Side-chain replacements in a minibinder against a TFIIB repeat-containing protein

The target was a transcription factor TFIIB repeat-containing protein from Halobacteria.

Target sequence: MVEKSAVTSAFHKVVRELELPIAPPQPAEFVPRIASEVEMSIATRERARDILAQLVEDGTHVGQSPAGVAAAALYGASREQGDTVTQSELADAAYASVVTLSRQWQTVKEYVSPDEQDE

Starting binder: SAERRFRASLKEAAKDPVLIAGLRRIYIGEDEPDVLKMPFSGSQRALMRRVFYDLMQYVKSLQ

Predicted structure:
């Protein structure tokens, strides 16, 4: 029987020795999985990817759940496209709470609607 | 050797950040909340199992 601590230690030792980039998945990696679960259009998926690209470029995603940020971007994209998906449905698809999605939507929404003026 | 096999399969798995997050959650037991309930394809699961098997053989070789 192998001890769990020995397995964990050996795993991390080799990850470190190989200098593997084991960072959290980027938000865009979650778009296909979330969008297929709620059957979102291709147009909405592509718009969400564009939103995420801008958000990542700005670093706004740092410290946020990648799946949650992706769901928030999909929510915003769906509103632009006229889809009738709810925050609850997207939170469920992202395996996140509605509270978490609502919070992340507040940071994502400035990339979405033309309702806000930017200079 | 067991180490060489583990290094190789781990490097292959590391090309897929979602797969590695799943491997860490399911097999290593680390808390990766965004992957807890996510479905994985059959090929993703097969690679995760291979990496874990190679890791276990490597750990046994150290004893």
């Amino acid at each position: 029987m192998v001890e769990k601590s020995a397995v964990t230690s050996a795993f991390h030792k080799v990850v470190r020795e190989l200098e593997l980039p084991i960072a959290p998945p980027q938000p865009a990696e979650f778009v296909p999985r979330i969008a297929s679960e709620v059957e979102m259009s291709i147009a909405t998926r592509e718009r969400a990817r564009d939103i995420l690209a801008q958000l990542v470029e700005d670093g706004t995603h740092v410290g946020q759940s990648p799946a949650g940020v992706a769901a928030a971007a999909l929510y915003g994209a769906s509103r632009e496209q006229g889809d009738t998906v709810t925050q609850s449905e997207l939170a469920d698809a992202a395996y996140a709470s509605v509270v978490t999605l609502s919070r992340q939507w507040q940071t994502v929404k400035e990339y979405v609607s033309p309702d806000e003026q930017d200079e | 050797s067991a180490e060489r096999r583990f290094r190789a399969s781990l490097k292959e798995a590391a090309k897929d950040p979602v797969l590695i997050a799943g491997l860490r959650r399911i097999y290593i037991g680390e808390d990766e909340p965004d992957v807890l309930k996510m479905p994985f394809s059959g090929s993703q699961r097969a690679l995760m199992r291979r990496v874990f098997y190679d890791l276990m053989q490597y750990v046994k070789s150290l004893q």

Every structure here, and every gain, loss or lack of change, was computed rather than measured.

1. Changing binder Ile28 to His and Met38 to Tyr was predicted to be neutral. Ile28, on helix 2, had rested against target Thr8 and Phe11, whereas histidine lay against Pro24, Pro25 and Pro66. The loop residue Met38 had no lasting partner, but tyrosine reached target Tyr95. The interface rearranged without net benefit, so the starting design remained the parent, the best design so far.

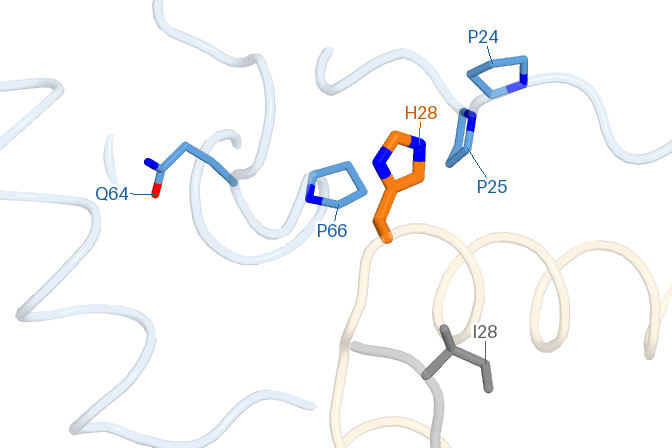
Ile28 to His near target Pro24, Pro25, Gln64 and Pro66, with the old binder overlaid on the new pose, the old side chain gray, the new one orange and target residues blue. Each close-up shows one of several predicted models, with close polar atoms joined by dashes; the description keeps to bonds found in a majority of the models.

2. Replacing binder Ile28 with Lys and Glu30 with Met was predicted to destabilize the complex greatly. Isoleucine had covered target Thr8 and Phe11, and the loop glutamate had hydrogen-bonded to target His12. The variant could not be placed reliably and was dropped. A charge beside an aromatic ring or the lost hydrogen bond could have been responsible.

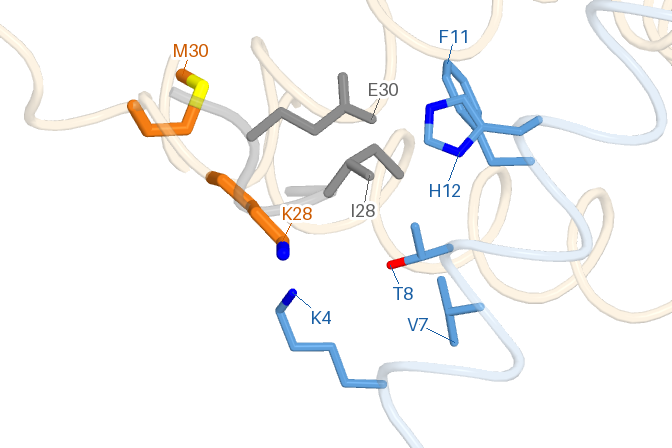
Ile28 to Lys and Glu30 to Met, overlaid on the parent's pose near target Thr8, Phe11 and His12.

3. With Leu10 to Tyr and Met38 to Phe, the design was a poorer predicted binder. Leu10, on helix 1, had sat among target Phe11, Val14 and Leu20, while Met38 made no steady contact. Tyrosine may have been too bulky or polar for that patch, but there was no dependable pose to confirm it. The parent stayed.

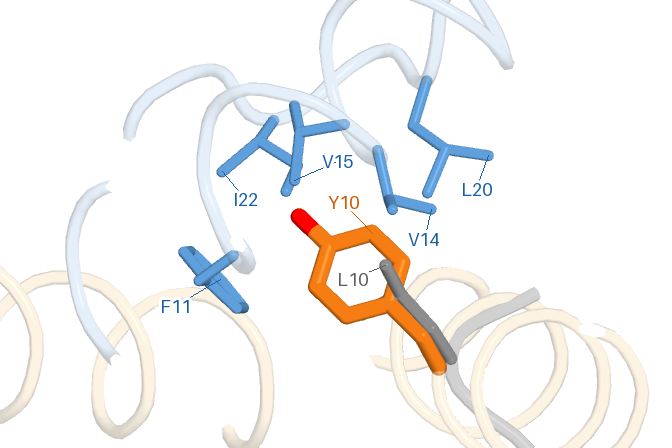
Leu10 to Tyr, overlaid on the parent's pose near target Phe11, Val14 and Leu20.

4. The binder loop replacements Asp31 to Glu and Met38 to Leu were predicted to strengthen binding. Aspartate had lacked a steady partner, but glutamate, one carbon longer, formed a salt bridge with target Lys4. Leu38, like the methionine, made no lasting contact. Elsewhere, binder Ile28 gained target Phe30 and binder Ile20 lost target Ile22, suggesting a shifted pose. Neither replacement was tested alone, and both entered the new parent.

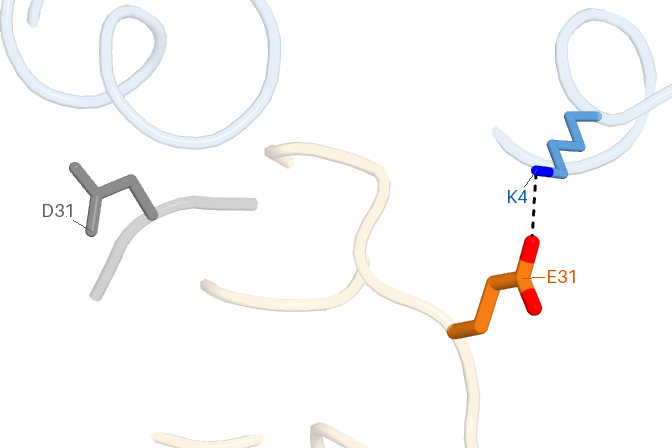
Asp31 to Glu near target Lys4, with the old binder overlaid on the new pose.

5. Arg24 to Trp, on binder helix 2, was disfavored by the calculation. In the new parent, arginine hydrogen-bonded to the backbone of target Ala23 and formed a salt bridge with Glu29. Tryptophan instead leaned on target Pro24 and Pro25, while binder Tyr27 and Ile28 lost their contacts with that proline stretch. The ring apparently gave up polar pairing and displaced its neighbors, and Arg24 was kept.

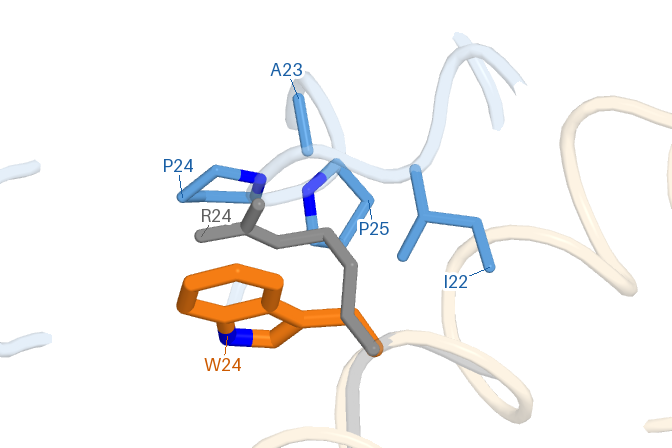
Arg24 to Trp near target Ile22, Ala23, Pro24 and Pro25, with the old binder overlaid on the new pose.

6. Together, binder Ile28 to Leu and Val59 to Phe were predicted to be strongly deleterious. Ile28 by now lay against target Pro25, Phe30 and Arg33. Leucine kept the backbone hydrogen bond to Arg33 but traded packing against it for target Glu29. On helix 4, Phe59 retained target Ala6 and Val7 but exchanged Val2 for Glu3, and binder Met56 also lost Val2. Either disturbance could have mattered, and neither replacement was kept.

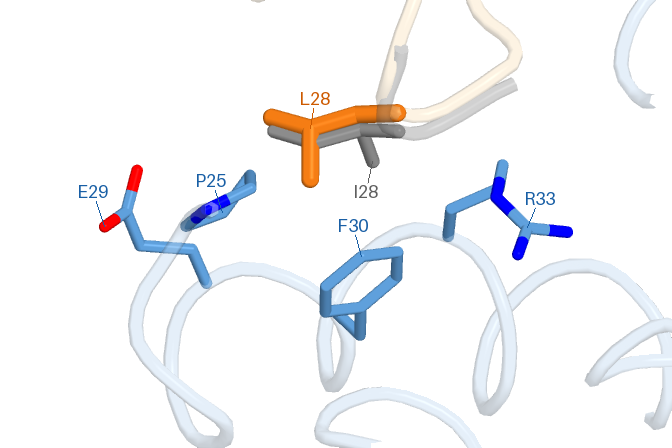
Ile28 to Leu beside target Pro25, Glu29, Phe30 and Arg33.

7. The single binder replacement Leu23 to Lys was predicted to weaken binding sharply. This helix 2 leucine had nestled against target Phe11 and Ile22, and the variant had no trustworthy pose. The likely cost was burying a charge against side chains that could not compensate for it. Leu23 stayed.

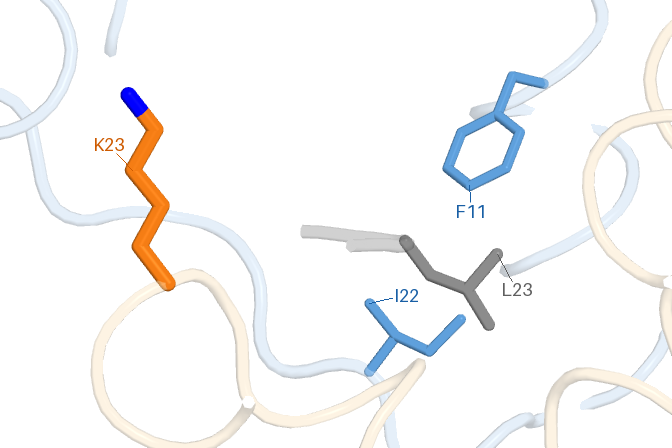
Leu23 to Lys, overlaid on the parent's pose near target Phe11 and Ile22.

8. Combining Arg24 to Trp with Tyr27 to Trp gave a poorer predicted binder. Trp24 lay along target Ile22 through Pro25, again without arginine's polar bonds. Also on helix 2, Trp27 kept tyrosine's contacts with target Phe11, His12 and Val15 but left Pro24 and Pro25 for Arg16. Binder Ile28 lost target Pro25, Phe30 and its hydrogen bond to Arg33. Since Trp24 alone had been disfavored, this step said little about Trp27 itself. The parent was unchanged.

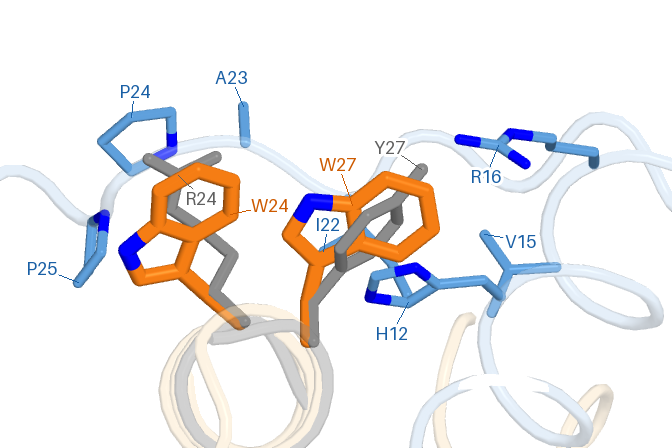
Tyr27 to Trp and Arg24 to Trp near target His12, Val15, Arg16 and Ile22 through Pro25, with the old binder overlaid on the new pose.

9. Glu31 to Gln, in the binder loop, was predicted to stabilize the complex. The salt bridge with target Lys4 became a simple packing contact, while binder Phe6 gained target Phe11 and binder Tyr27 lost target Pro24. These contacts did not clearly explain the gain, but the salt bridge was evidently dispensable. Gln31 was carried forward.

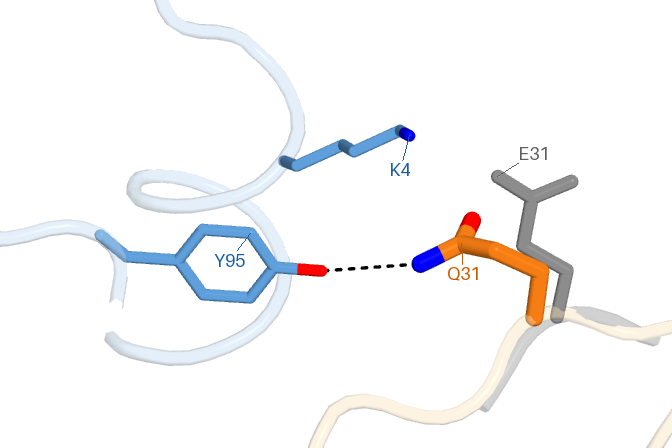
Glu31 to Gln beside target Lys4 and Tyr95.

10. Binder Lys11 to Glu with Gly29 to Asn was strongly disfavored by the calculation. Lys11, on helix 1, had lain against target Leu18, whereas glutamate only grazed Leu18 and Leu20. The loop glycine's backbone hydrogen bond to target Tyr95 gave way to asparagine touching that residue and hydrogen-bonding to Thr8. New polar contacts seemingly could not make up for poorer cover of Leu18 or the loss of glycine's backbone freedom. Both replacements were discarded.

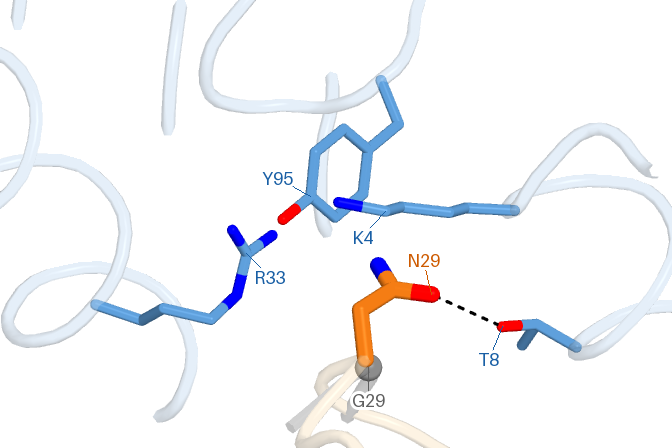
Gly29 to Asn among target Lys4, Thr8, Arg33 and Tyr95.

11. Leu10 to Met with Tyr27 to Trp made a better predicted binder. Flexible, nonpolar methionine kept leucine's partners, target Phe11, Val14 and Leu20. Trp27 held on to target Phe11, His12, Val15 and Pro25 and added Ile22 and Pro24, although its backbone hydrogen bond to His12 disappeared. With binder Arg24 present, unlike in step 8, the larger ring plausibly had room to span the target's helix and adjoining loop. Methionine may also have contributed, and both joined the parent.

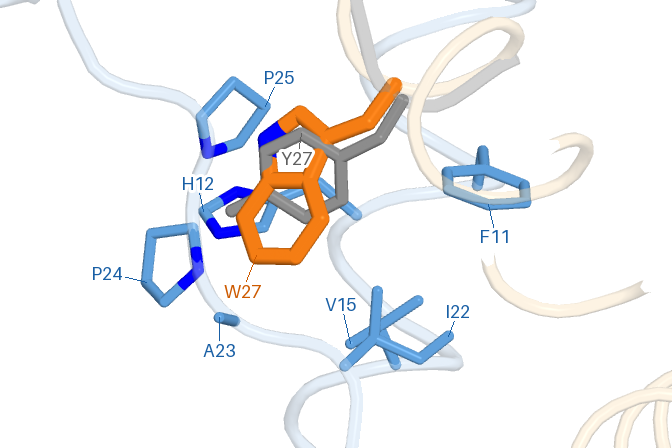
Tyr27 to Trp among target Phe11, His12, Val15 and Ile22 through Pro25.

12. Pairing binder Ile28 to Leu with Leu55 to Val was predicted to weaken binding. Leu28 again exchanged packing against target Arg33 for Glu29. On helix 4, the smaller Val55 still reached target Val7 and Phe11, but binder Met56 lost Val7. Both Leu28 variants had now fared poorly, hinting that isoleucine's shape mattered, though each carried a second replacement. The parent stood.

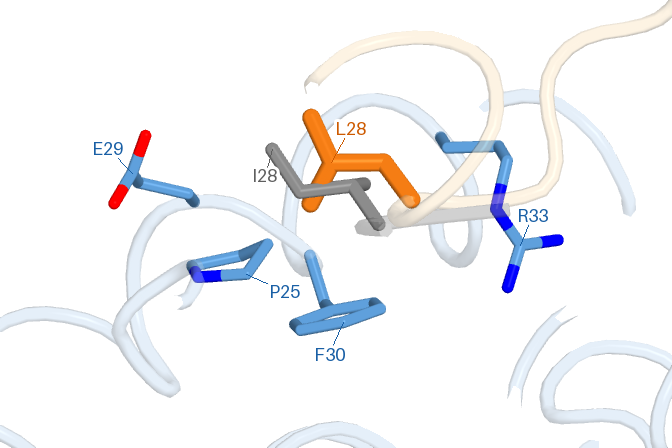
Ile28 to Leu with target Pro25, Glu29, Phe30 and Arg33.

13. Binder Ile28 to Thr and Gln63 to Ile were together predicted to be deleterious. Threonine, like leucine, kept the backbone hydrogen bond but shifted its packing from target Arg33 to Glu29. The terminal Gln63 had only brushed target Met1 and Val2, and isoleucine there found no steady partner. Threonine is branched like isoleucine but smaller and polar, so reduced nonpolar contact at position 28 was a plausible cause. Neither was adopted.

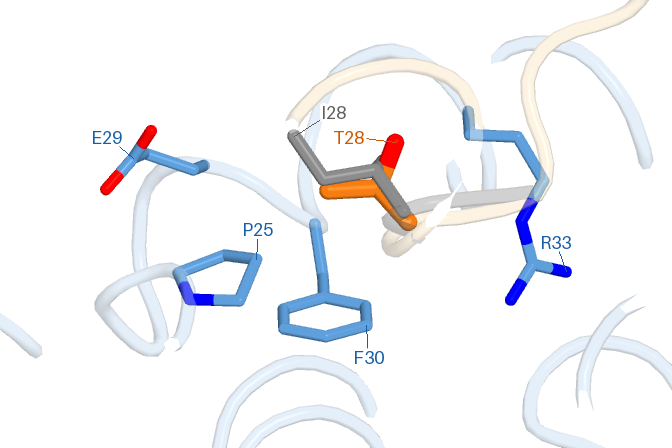
Ile28 to Thr beside target Pro25, Glu29, Phe30 and Arg33.

14. Changing binder Lys11 to Arg and Gln63 to Glu left predicted binding about the same. Arginine lay against target Leu18 as lysine had, probably because both have a long aliphatic stem. Position 63 still only skimmed target Met1 and Val2. The parent was retained.

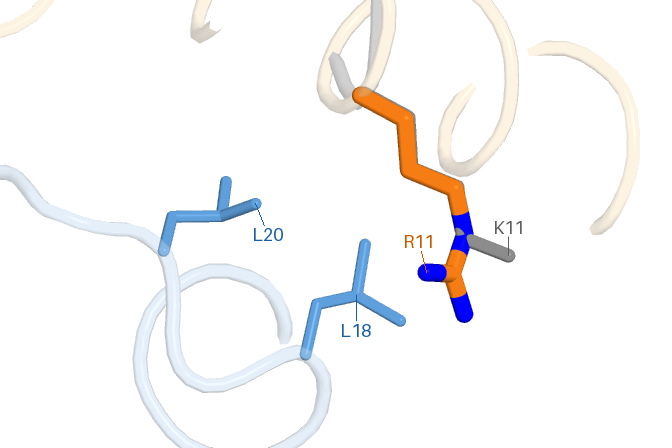
Lys11 to Arg near target Leu18 and Leu20.

15. Arg7 to Lys and Gln31 to Gly in the binder were predicted to be neutral. On helix 1, lysine preserved arginine's salt bridge with target Glu17 and its contacts with Val14 and Leu18, without the close approach to positively charged Lys13. Gln31 had by now been only marginally touching target Lys4 and Tyr95, and glycine held neither. Binder Gly29 also lost its hydrogen bond to Tyr95. Small effects may have cancelled, and the parent stayed.

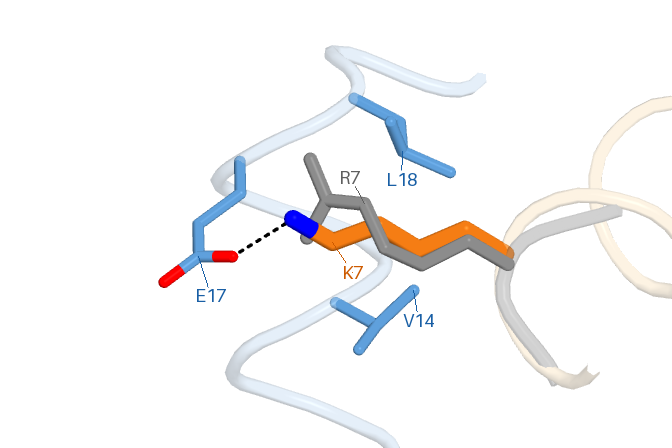
Arg7 to Lys beside target Val14, Glu17 and Leu18.

16. Binder Phe6 to Ile with Glu30 to Gly was predicted to destabilize the complex. Phe6, on helix 1, had pressed against target Phe11 and Val14, but isoleucine scarcely reached Val14. Glycine removed a faint contact with target Arg33, and neighboring binder Gly29 lost its hydrogen bond to target Tyr95. Lost aromatic packing or a looser loop could have been the cause, and the variant was set aside.

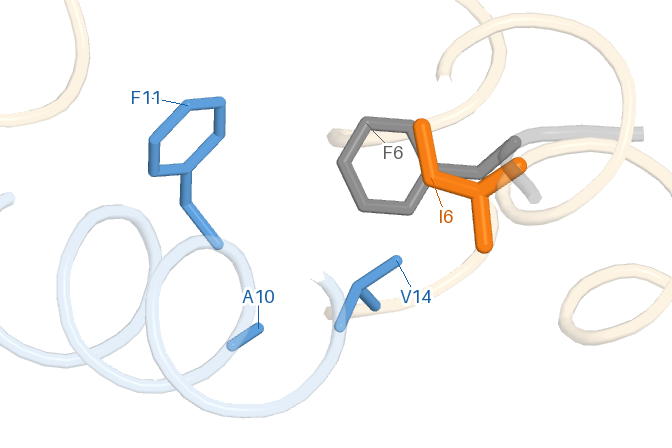
Phe6 to Ile near target Ala10, Phe11 and Val14.

The best design overall came from step 11. Relative to the start, it carried Leu10 to Met, Tyr27 to Trp, Asp31 to Gln and Met38 to Leu, and it was a far better predicted binder with a confidently modelled interface.

Final binder: SAERRFRASMKEAAKDPVLIAGLRRIWIGEQEPDVLKLPFSGSQRALMRRVFYDLMQYVKSLQ

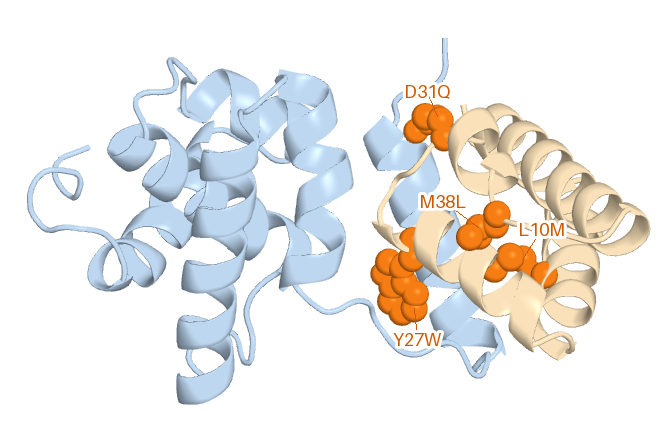
The final complex, with the target pale blue, the binder pale orange and side chains that differ from the start as orange spheres.

The predictions favored nonpolar cover over target Phe11 and the nearby Val14, Leu20 and Ile22. The binder supplied it with aromatic Phe6, flexible Met10, aliphatic Leu23 and the broad ring of Trp27, which extended to target Pro24 and Pro25. Binder Ile28 continued the interface onto target Phe30 and Arg33, and no variant replacing it did better. On helix 4, Leu55, Met56 and Val59 covered the target's N-terminal stretch around Val7.

At the edges, the calculation favored binder Arg24 for its bonds to target Ala23 and Glu29. It accepted either lysine or arginine at binder positions 7 and 11, beside target Glu17 and Leu18, and preferred glutamine to glutamate at binder position 31. Binder positions 38 and 63 made little direct contact in the best design. The clearest things to avoid in the binder were lysine at 23 and tryptophan at 24, each disfavored alone. Paired replacements also cautioned, less directly, against smaller side chains at 6 and 55, aromatic rings at 10 and 59, glutamate at 11 and asparagine in place of Gly29.